Biochemist: The target is an outer membrane protein from Gemmatimonadota: MKRILSFAFAGALALAATAAPAQAQLKMGYINSQRVLAETPAFAGVRTTLEREFATQRAEIDSLEARLGRADQALRGEAGLTDAVRQQRQQALQQQFAAYQQRAQQIQQQVQSREQELVRPVMERIRGVLEEVRAAGGFSFIMDPPEGVIVAVDPALDVTDQVVRRLGGTPAPAGAAAPAPAGPRRP

The starting minibinder is: YIKLLIKMARLQRKVERKIEFSGDDDDDDELVEAYDTLKQYLQQGFDVDEDDMKSLIEKVEKILD

Here is the predicted structure of the unmutated complex.
């Protein structure tokens, strides 16, 4: 009576070849920051706040522009002015325009400074949401490519809708044009 | 005439704002040139030819599109 004991240890090594590293492929996420800007309610709130806070300054600038227009029209329509009087009034108008420009630039700087204060906490929240989405989706990084750089992309890698939803927005269809930020810009 | 100057002043402020938030070097060069040209014309004040102002306004409006 004999019993042959053969142990095949070679079979156990085949399982090691199936252990792919969790990081064998980079997973790239894409975001459309223009859509996030347009579709996130907090940015509309920033614009509304800026419009309210600077309404008096906007009215001041509108009044200065109207006054300049009336003064220019009056000067061009006035008959019987001597050359010296016309030149003096033209110089006064030029000084009024320079003062208007200086005031408008000052107000724009104040608006830009205030906008940065209002936007900072929104951007901090967006950064936190982006990290959450990156981690939950297993992305190695999330790109914000310039418009036109990417001509075709797997929609599953586009995280814009997820980010907008987490920020309390309602995503628009992909490829919708985002409006330019209008709040702090003065014509 | 003053309406054109006011419009150029408004455009200068729009261009400045767009430069601050663009961040892209290629578009920034064209915007910076537009800003500098608007600034130059506005510093000349009432000595700028009306047709030159209209041309610049049209050019800048195209860049802002």
């Amino acid at each position: 009576m004999k019993r042959i004991l053969s142990f095949a240890f070679a079979g156990a090594l085949a399982l090691a070849a199936t252990a792919a590293p969790a990081q064998a492929q980079l997973k790239m996420g894409y975001i459309n920051s223009q859509r996030v800007l347009a579709e996130t309610p907090a940015f509309a709130g920033v614009r509304t706040t800026l419009e309210r806070e600077f309404a008096t300054q906007r009215a001041e600038i509108d009044s200065l522009e109207a006054r300049l227009g009336r003064a220019d029209q009056a000067l061009r329509g006035e008959a019987g002015l001597t050359d010296a009087v016309r030149q003096q009034r033209q110089q006064a108008l030029q000084q009024q325009f320079a003062a208007y420009q200086q005031r408008a630039q000052q107000i724009q700087q104040q608006v830009q400074s205030r906008e940065q204060e209002l936007v900072r906490p929104v951007m901090e929240r967006i950064r936190g949401v982006l990290e959450e989405v990156r981690a939950a989706g297993g992305f190695s990084f999330i790109m914000d490519p310039p418009e036109g750089v990417i001509v075709a992309v797997d929609p599953a890698l586009d995280v814009t809708d997820q980010v907008v939803r987490r920020l309390g927005g309602t995503p628009a269809p992909a490829g919708a044009a985002a409006p330019a930020p209008a709040g702090p810009r003065r014509p | 005439y003053i309406k054109l100057l006011i419009k150029m002043a408004r455009l200068q402020r729009k261009v400045e704002r767009k430069i601050e938030f663009s961040g892209d070097d290629d578009d920034d060069d064209e915007l910076v040139e537009a800003y500098d040209t608007l600034k130059q014309y506005l510093q000349q004040g009432f000595d700028v030819d009306e047709d030159d102002m209209k041309s610049l306004i049209e050019k800048v409006e195209k860049i802002l599109d």

Structural biologist: None of these binders has been made or tested; structures and outcomes alike are predictions.

Biochemist: The first round is E20F+F21H. In the binder's first helix, Glu20 hydrogen-bonds to target Gln112, and Phe21 grazes target Glu115. How does affinity compare?

Structural biologist: Predicted affinity is higher, so this becomes the working design. Phe20 lies against target Gln112 and Gln116, and His21 hydrogen-bonds to target Glu115. Both the broad ring and the new polar partner may help.

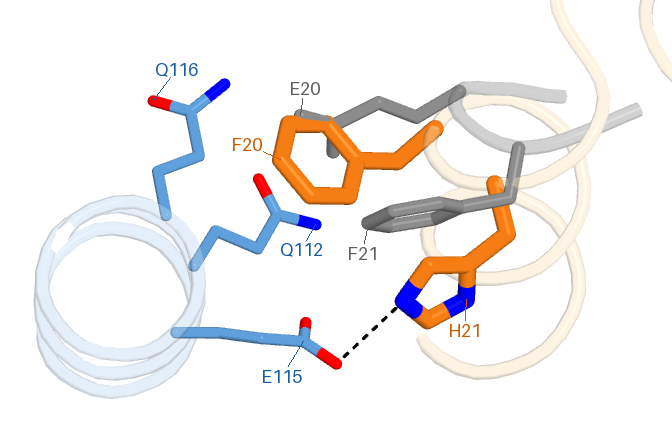
E20F+F21H near target Gln112, Glu115 and Gln116, with old side chains gray, new ones orange and target residues blue. These views use one predicted model apiece and draw its polar contacts as dashes; the description keeps to bonds found in a majority of the models.

Biochemist: Does Y1F+L5M+A9L strengthen or weaken binding? Binder Tyr1, Leu5 and Ala9 rest on target Arg76, Phe97 and Tyr100, respectively.

Structural biologist: It is predicted to weaken it greatly, so we discard it. No reliable pose emerges. Leucine may be too bulky for alanine's place against target Tyr100.

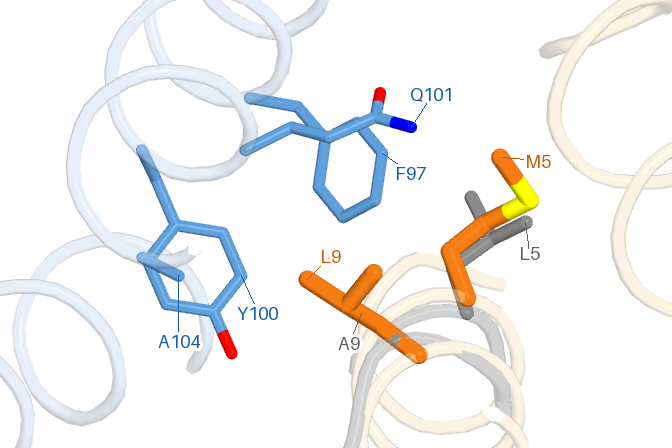
A9L and L5M near target Phe97 and Tyr100.

Biochemist: Binder Ile6 touches target Glu65, Leu68 and Tyr100. Binder Arg13 pairs with target Glu65 and meets Tyr100, Ala104 and Gln108, the last also hydrogen-bonded by binder Glu16. Is I6L+R13H+E16Y good or bad?

Structural biologist: Very bad for predicted binding, and not kept. The pose shifts, Leu6 trades target Leu68 for Phe97, and Tyr16 reaches target Gln112. His13 retains only target Gln108, perhaps filling arginine's space poorly.

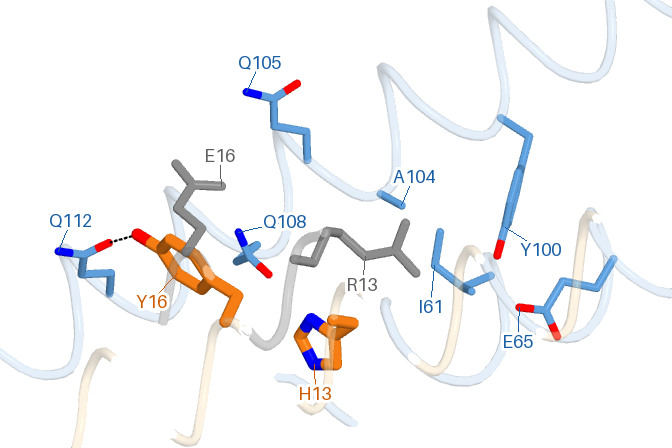
R13H and E16Y near target Glu65, Gln108 and Gln112.

Biochemist: Y1Q+I6L+R13F changes that same Ile6 and Arg13, plus the tyrosine on target Arg76. Would it impair recognition?

Structural biologist: No, predicted recognition stays about steady, and the working design stands. Gln1 hardly reaches the target, Phe13 rests on target Gln108, and binder Arg17 gains a salt bridge to target Glu115, possibly offsetting the lost one. I6L alone therefore seems unlikely to explain the previous drop.

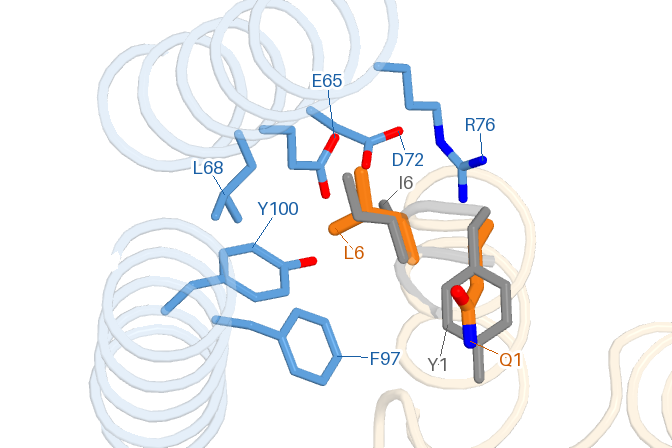
I6L and Y1Q near target Leu68, Arg76 and Phe97.

Biochemist: What does Y1I+R10K+R13Q do to the interaction? Binder Tyr1 leans on target Arg76, while Arg10 and Arg13 both pair with target Glu65.

Structural biologist: The modelled interaction loosens, so we drop it. Lys10 keeps its salt bridge and Gln13 hydrogen-bonds to target Ala104 and Gln108, but Ile1 makes little contact and binder Ala9 leaves target Tyr100. The polar bonds may not repay the lost packing.

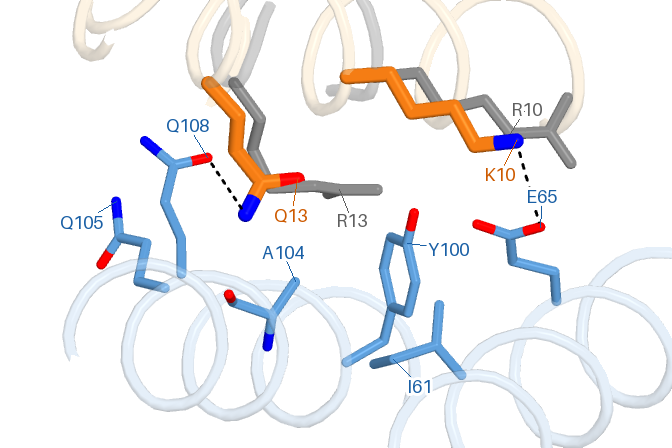
R13Q and R10K near target Glu65, Ala104 and Gln108.

Biochemist: Does L5T+F20M bind less well? Binder Leu5 sits on target Phe97, and Phe20 on target Gln112 and Gln116.

Structural biologist: Yes, less well in the prediction, and it is set aside. Thr5 still meets target Phe97, but Met20 only brushes target Gln112. Both swaps probably offer less nonpolar surface.

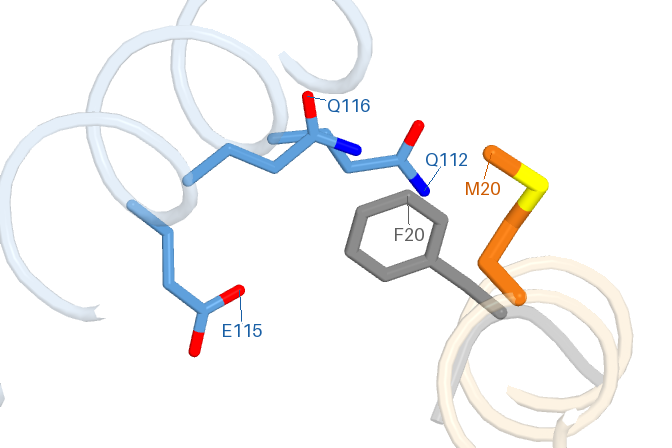
F20M near target Gln112 and Gln116.

Biochemist: Imagine I2E+L5F+A9Y. Binder Ile2 contacts target Leu68, Asp72 and Phe97, while Leu5 and Ala9 touch the target's Phe97 and Tyr100. How does affinity compare?

Structural biologist: Predicted affinity is far lower, with no trustworthy pose, so nothing carries forward. Glutamate would bring negative charge near target Asp72, and the added rings may crowd the target's own.

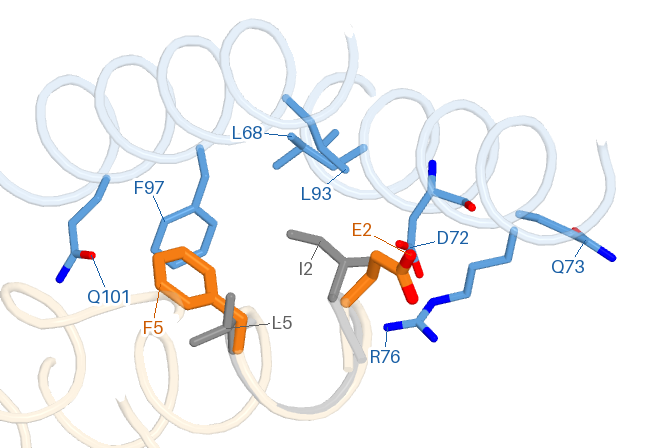
I2E and L5F, overlaid on the earlier pose, near target Leu68, Asp72 and Phe97.

Biochemist: I6R+R13N+F20L replaces the binder residues on target Leu68, Gln108 and Gln116, among others. Stronger or weaker?

Structural biologist: Much weaker, by prediction, and discarded. With no dependable pose I can only infer that a charged arginine suits the pocket by target Leu68 and Tyr100 poorly.

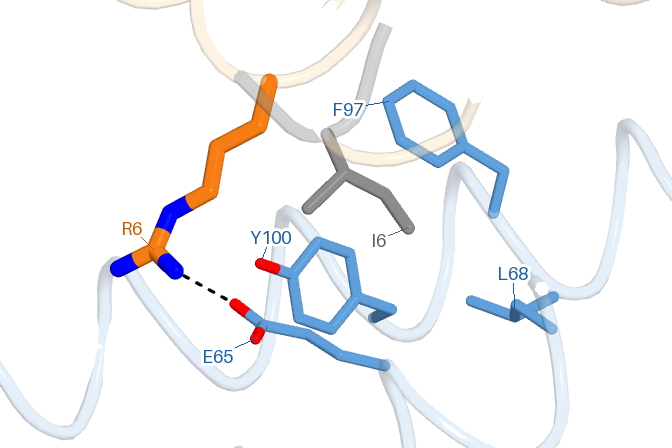
I6R near target Glu65, Leu68 and Tyr100.

Biochemist: Is I6R+R17P+F20Y good or bad? Binder Ile6 and Phe20 sit as before, and Arg17 hydrogen-bonds to target Gln108.

Structural biologist: Very bad for computed binding, so the working design stays. The pose is uncertain. Besides Arg6, proline removes a backbone hydrogen-bond donor and may distort the helix, so Tyr20 cannot be judged separately.

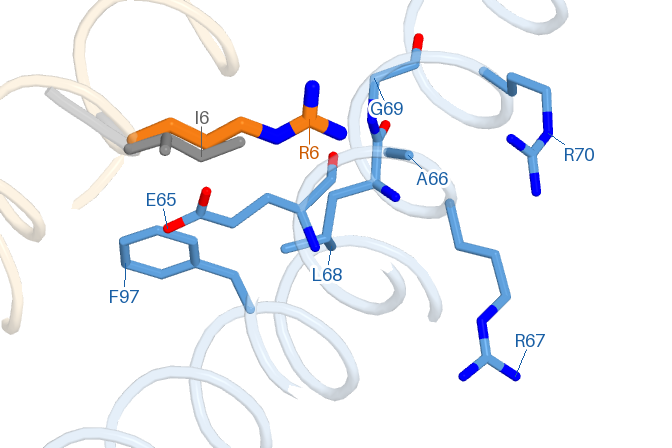
I6R, overlaid on the earlier pose, near target Glu65 and Leu68.

Biochemist: A9P+R17I would impair recognition: true? Binder Ala9 touches target Tyr100, and Arg17 target Gln108.

Structural biologist: True, predicted recognition suffers severely, and we leave it. No convincing pose forms. Proline could kink the binding helix, and isoleucine cannot make arginine's hydrogen bond.

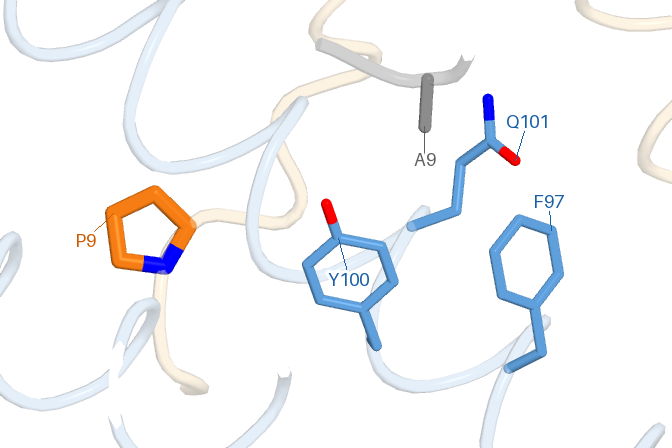
A9P, overlaid on the earlier pose, near target Phe97 and Tyr100.

Biochemist: What does I2M+R17N+F46M do? Binder Ile2 meets target Leu68, Asp72 and Phe97, and Arg17 meets target Gln108. Phe46, in a binder loop, covers target Leu93, Gln94 and Phe97.

Structural biologist: It tightens the modelled interaction and becomes the working design. Met2 keeps isoleucine's contacts and adds target Leu93, the only residue Met46 still touches. Binder Asn17 and Glu16 both hydrogen-bond to target Gln112. Flexible methionine may fit the greasy patch better, though no swap is isolated.

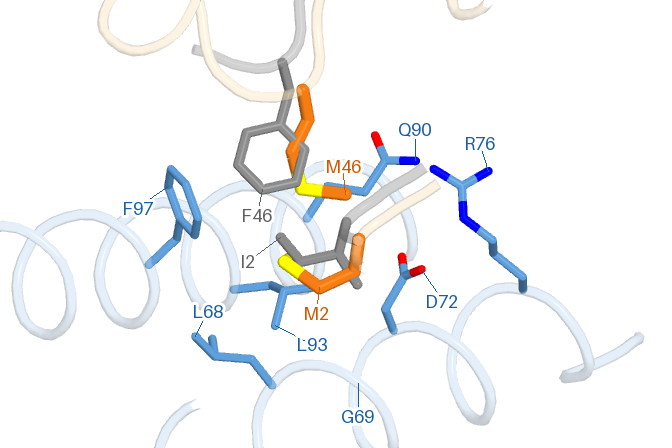
I2M and F46M near target Leu68, Leu93 and Phe97.

Biochemist: Binder Ile19, Ser22 and Gly23, around the first helix's end, have no lasting target contact. Does I19L+S22T+G23S bind less well?

Structural biologist: No, about as well by prediction, and the working design is unchanged. The replacements also stay clear of the target, which probably explains it.

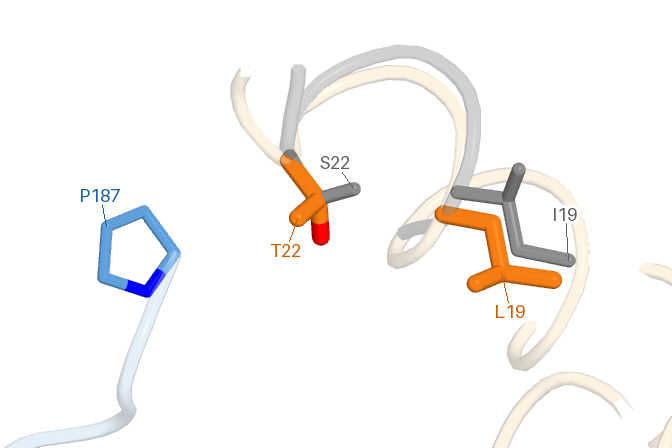
S22T and I19L, with target Pro187.

Biochemist: Consider E16F+Q44K+M46H. Binder Glu16 hydrogen-bonds to target Gln108 and Gln112, Gln44 in the second helix skims target Gln94, and Met46 touches target Leu93. How does affinity compare?

Structural biologist: Predicted affinity is lower, so it is dropped. Phe16 rests on target Gln112, Lys44 loses contact, and His46 turns to bond with target Gln94. Binder Glu50 gains a salt bridge to target Arg76, but losing the hydrogen bonds of binder Glu16 and Asn17 may cost more.

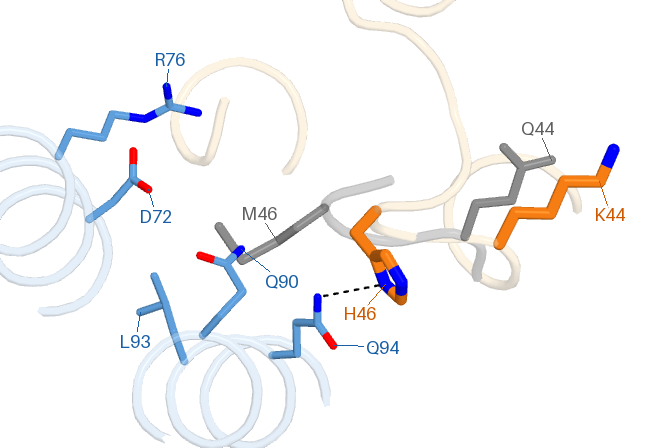
M46H and Q44K near target Leu93 and Gln94.

Biochemist: Does Y1N+R13L+S22T strengthen or weaken binding? Binder Tyr1 lies on target Arg76, Arg13 spans target Glu65, Tyr100, Ala104 and Gln108, and Ser22 makes no stable contact.

Structural biologist: It is predicted to strengthen it, giving a new working design. Asn1 and Thr22 make little or no contact. Leu13 nestles against target Ala104, Gln105 and Gln108, and binder Ile6 regains target Tyr100. Nonpolar packing may outweigh the salt bridge here, consistent with Phe13 being tolerated while His13, Gln13 and Asn13 appear only in poorer variants.

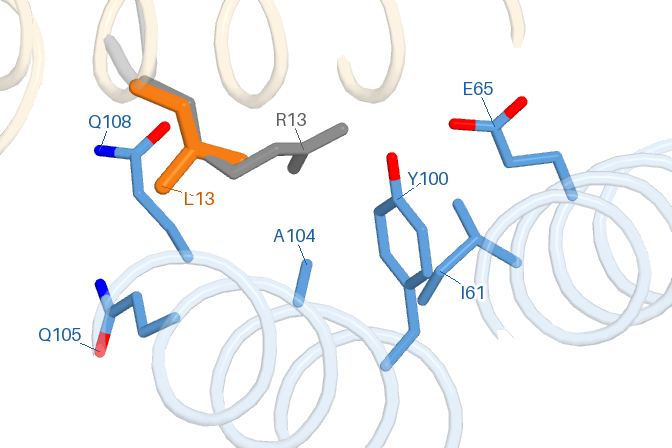
R13L near target Ala104, Gln105 and Gln108.

Biochemist: Is N1R+I6H+F20S good or bad? Binder Asn1 grazes target Asp72 and Arg76, Ile6 touches target Glu65, Leu68 and Tyr100, and Phe20 covers target Gln112 and Gln116.

Structural biologist: Very bad for predicted binding, and not kept. No credible pose appears, plausibly because two nonpolar anchors become polar.

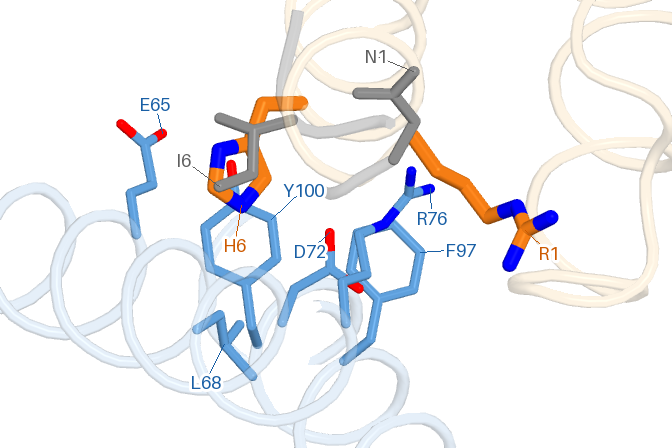
I6H and N1R near target Leu68, Arg76 and Tyr100.

Biochemist: Which design is best overall?

Structural biologist: The one combining E20F+F21H, I2M+R17N+F46M and Y1N+R13L+S22T, predicted to bind far better than the start, with a confidently modelled interface: NMKLLIKMARLQLKVENKIFHTGDDDDDDELVEAYDTLKQYLQQGMDVDEDDMKSLIEKVEKILD

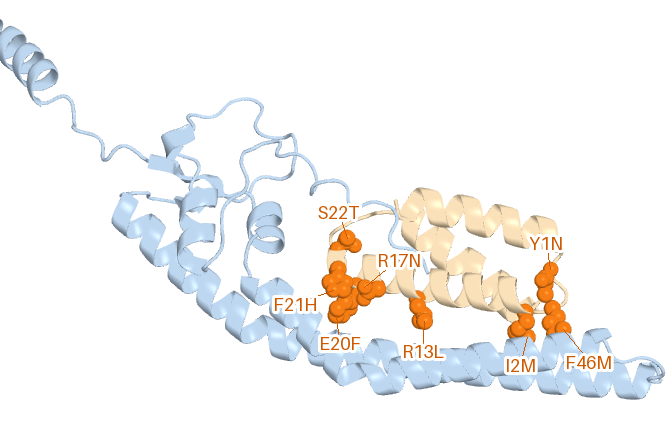
The final complex, target pale blue and binder pale orange, with side chains that differ from the start as orange spheres.

Biochemist: What does this target want from a binder?

Structural biologist: The predictions favor a helix with a largely nonpolar face. Binder Met2, Leu5 and Ile6, supported by Leu42 and Met46, cover the target's Leu68, Leu93, Phe97 and Tyr100. Small Ala9 fits against target Tyr100, Leu13 by target Ala104, and aromatic Phe20 across target Gln112 and Gln116. Polar binder residues complete the interface: Arg10 pairs with target Glu65, Glu16 bonds to target Gln108 and Gln112, Asn17 to target Gln112, and His21 to target Glu115.

They disfavor helix prolines, bulk at binder position 9, charged or polar swaps at 2 and 6, shorter polar residues at 13, and replacing Phe20. Since the swaps always come in groups, each single-position preference remains an inference.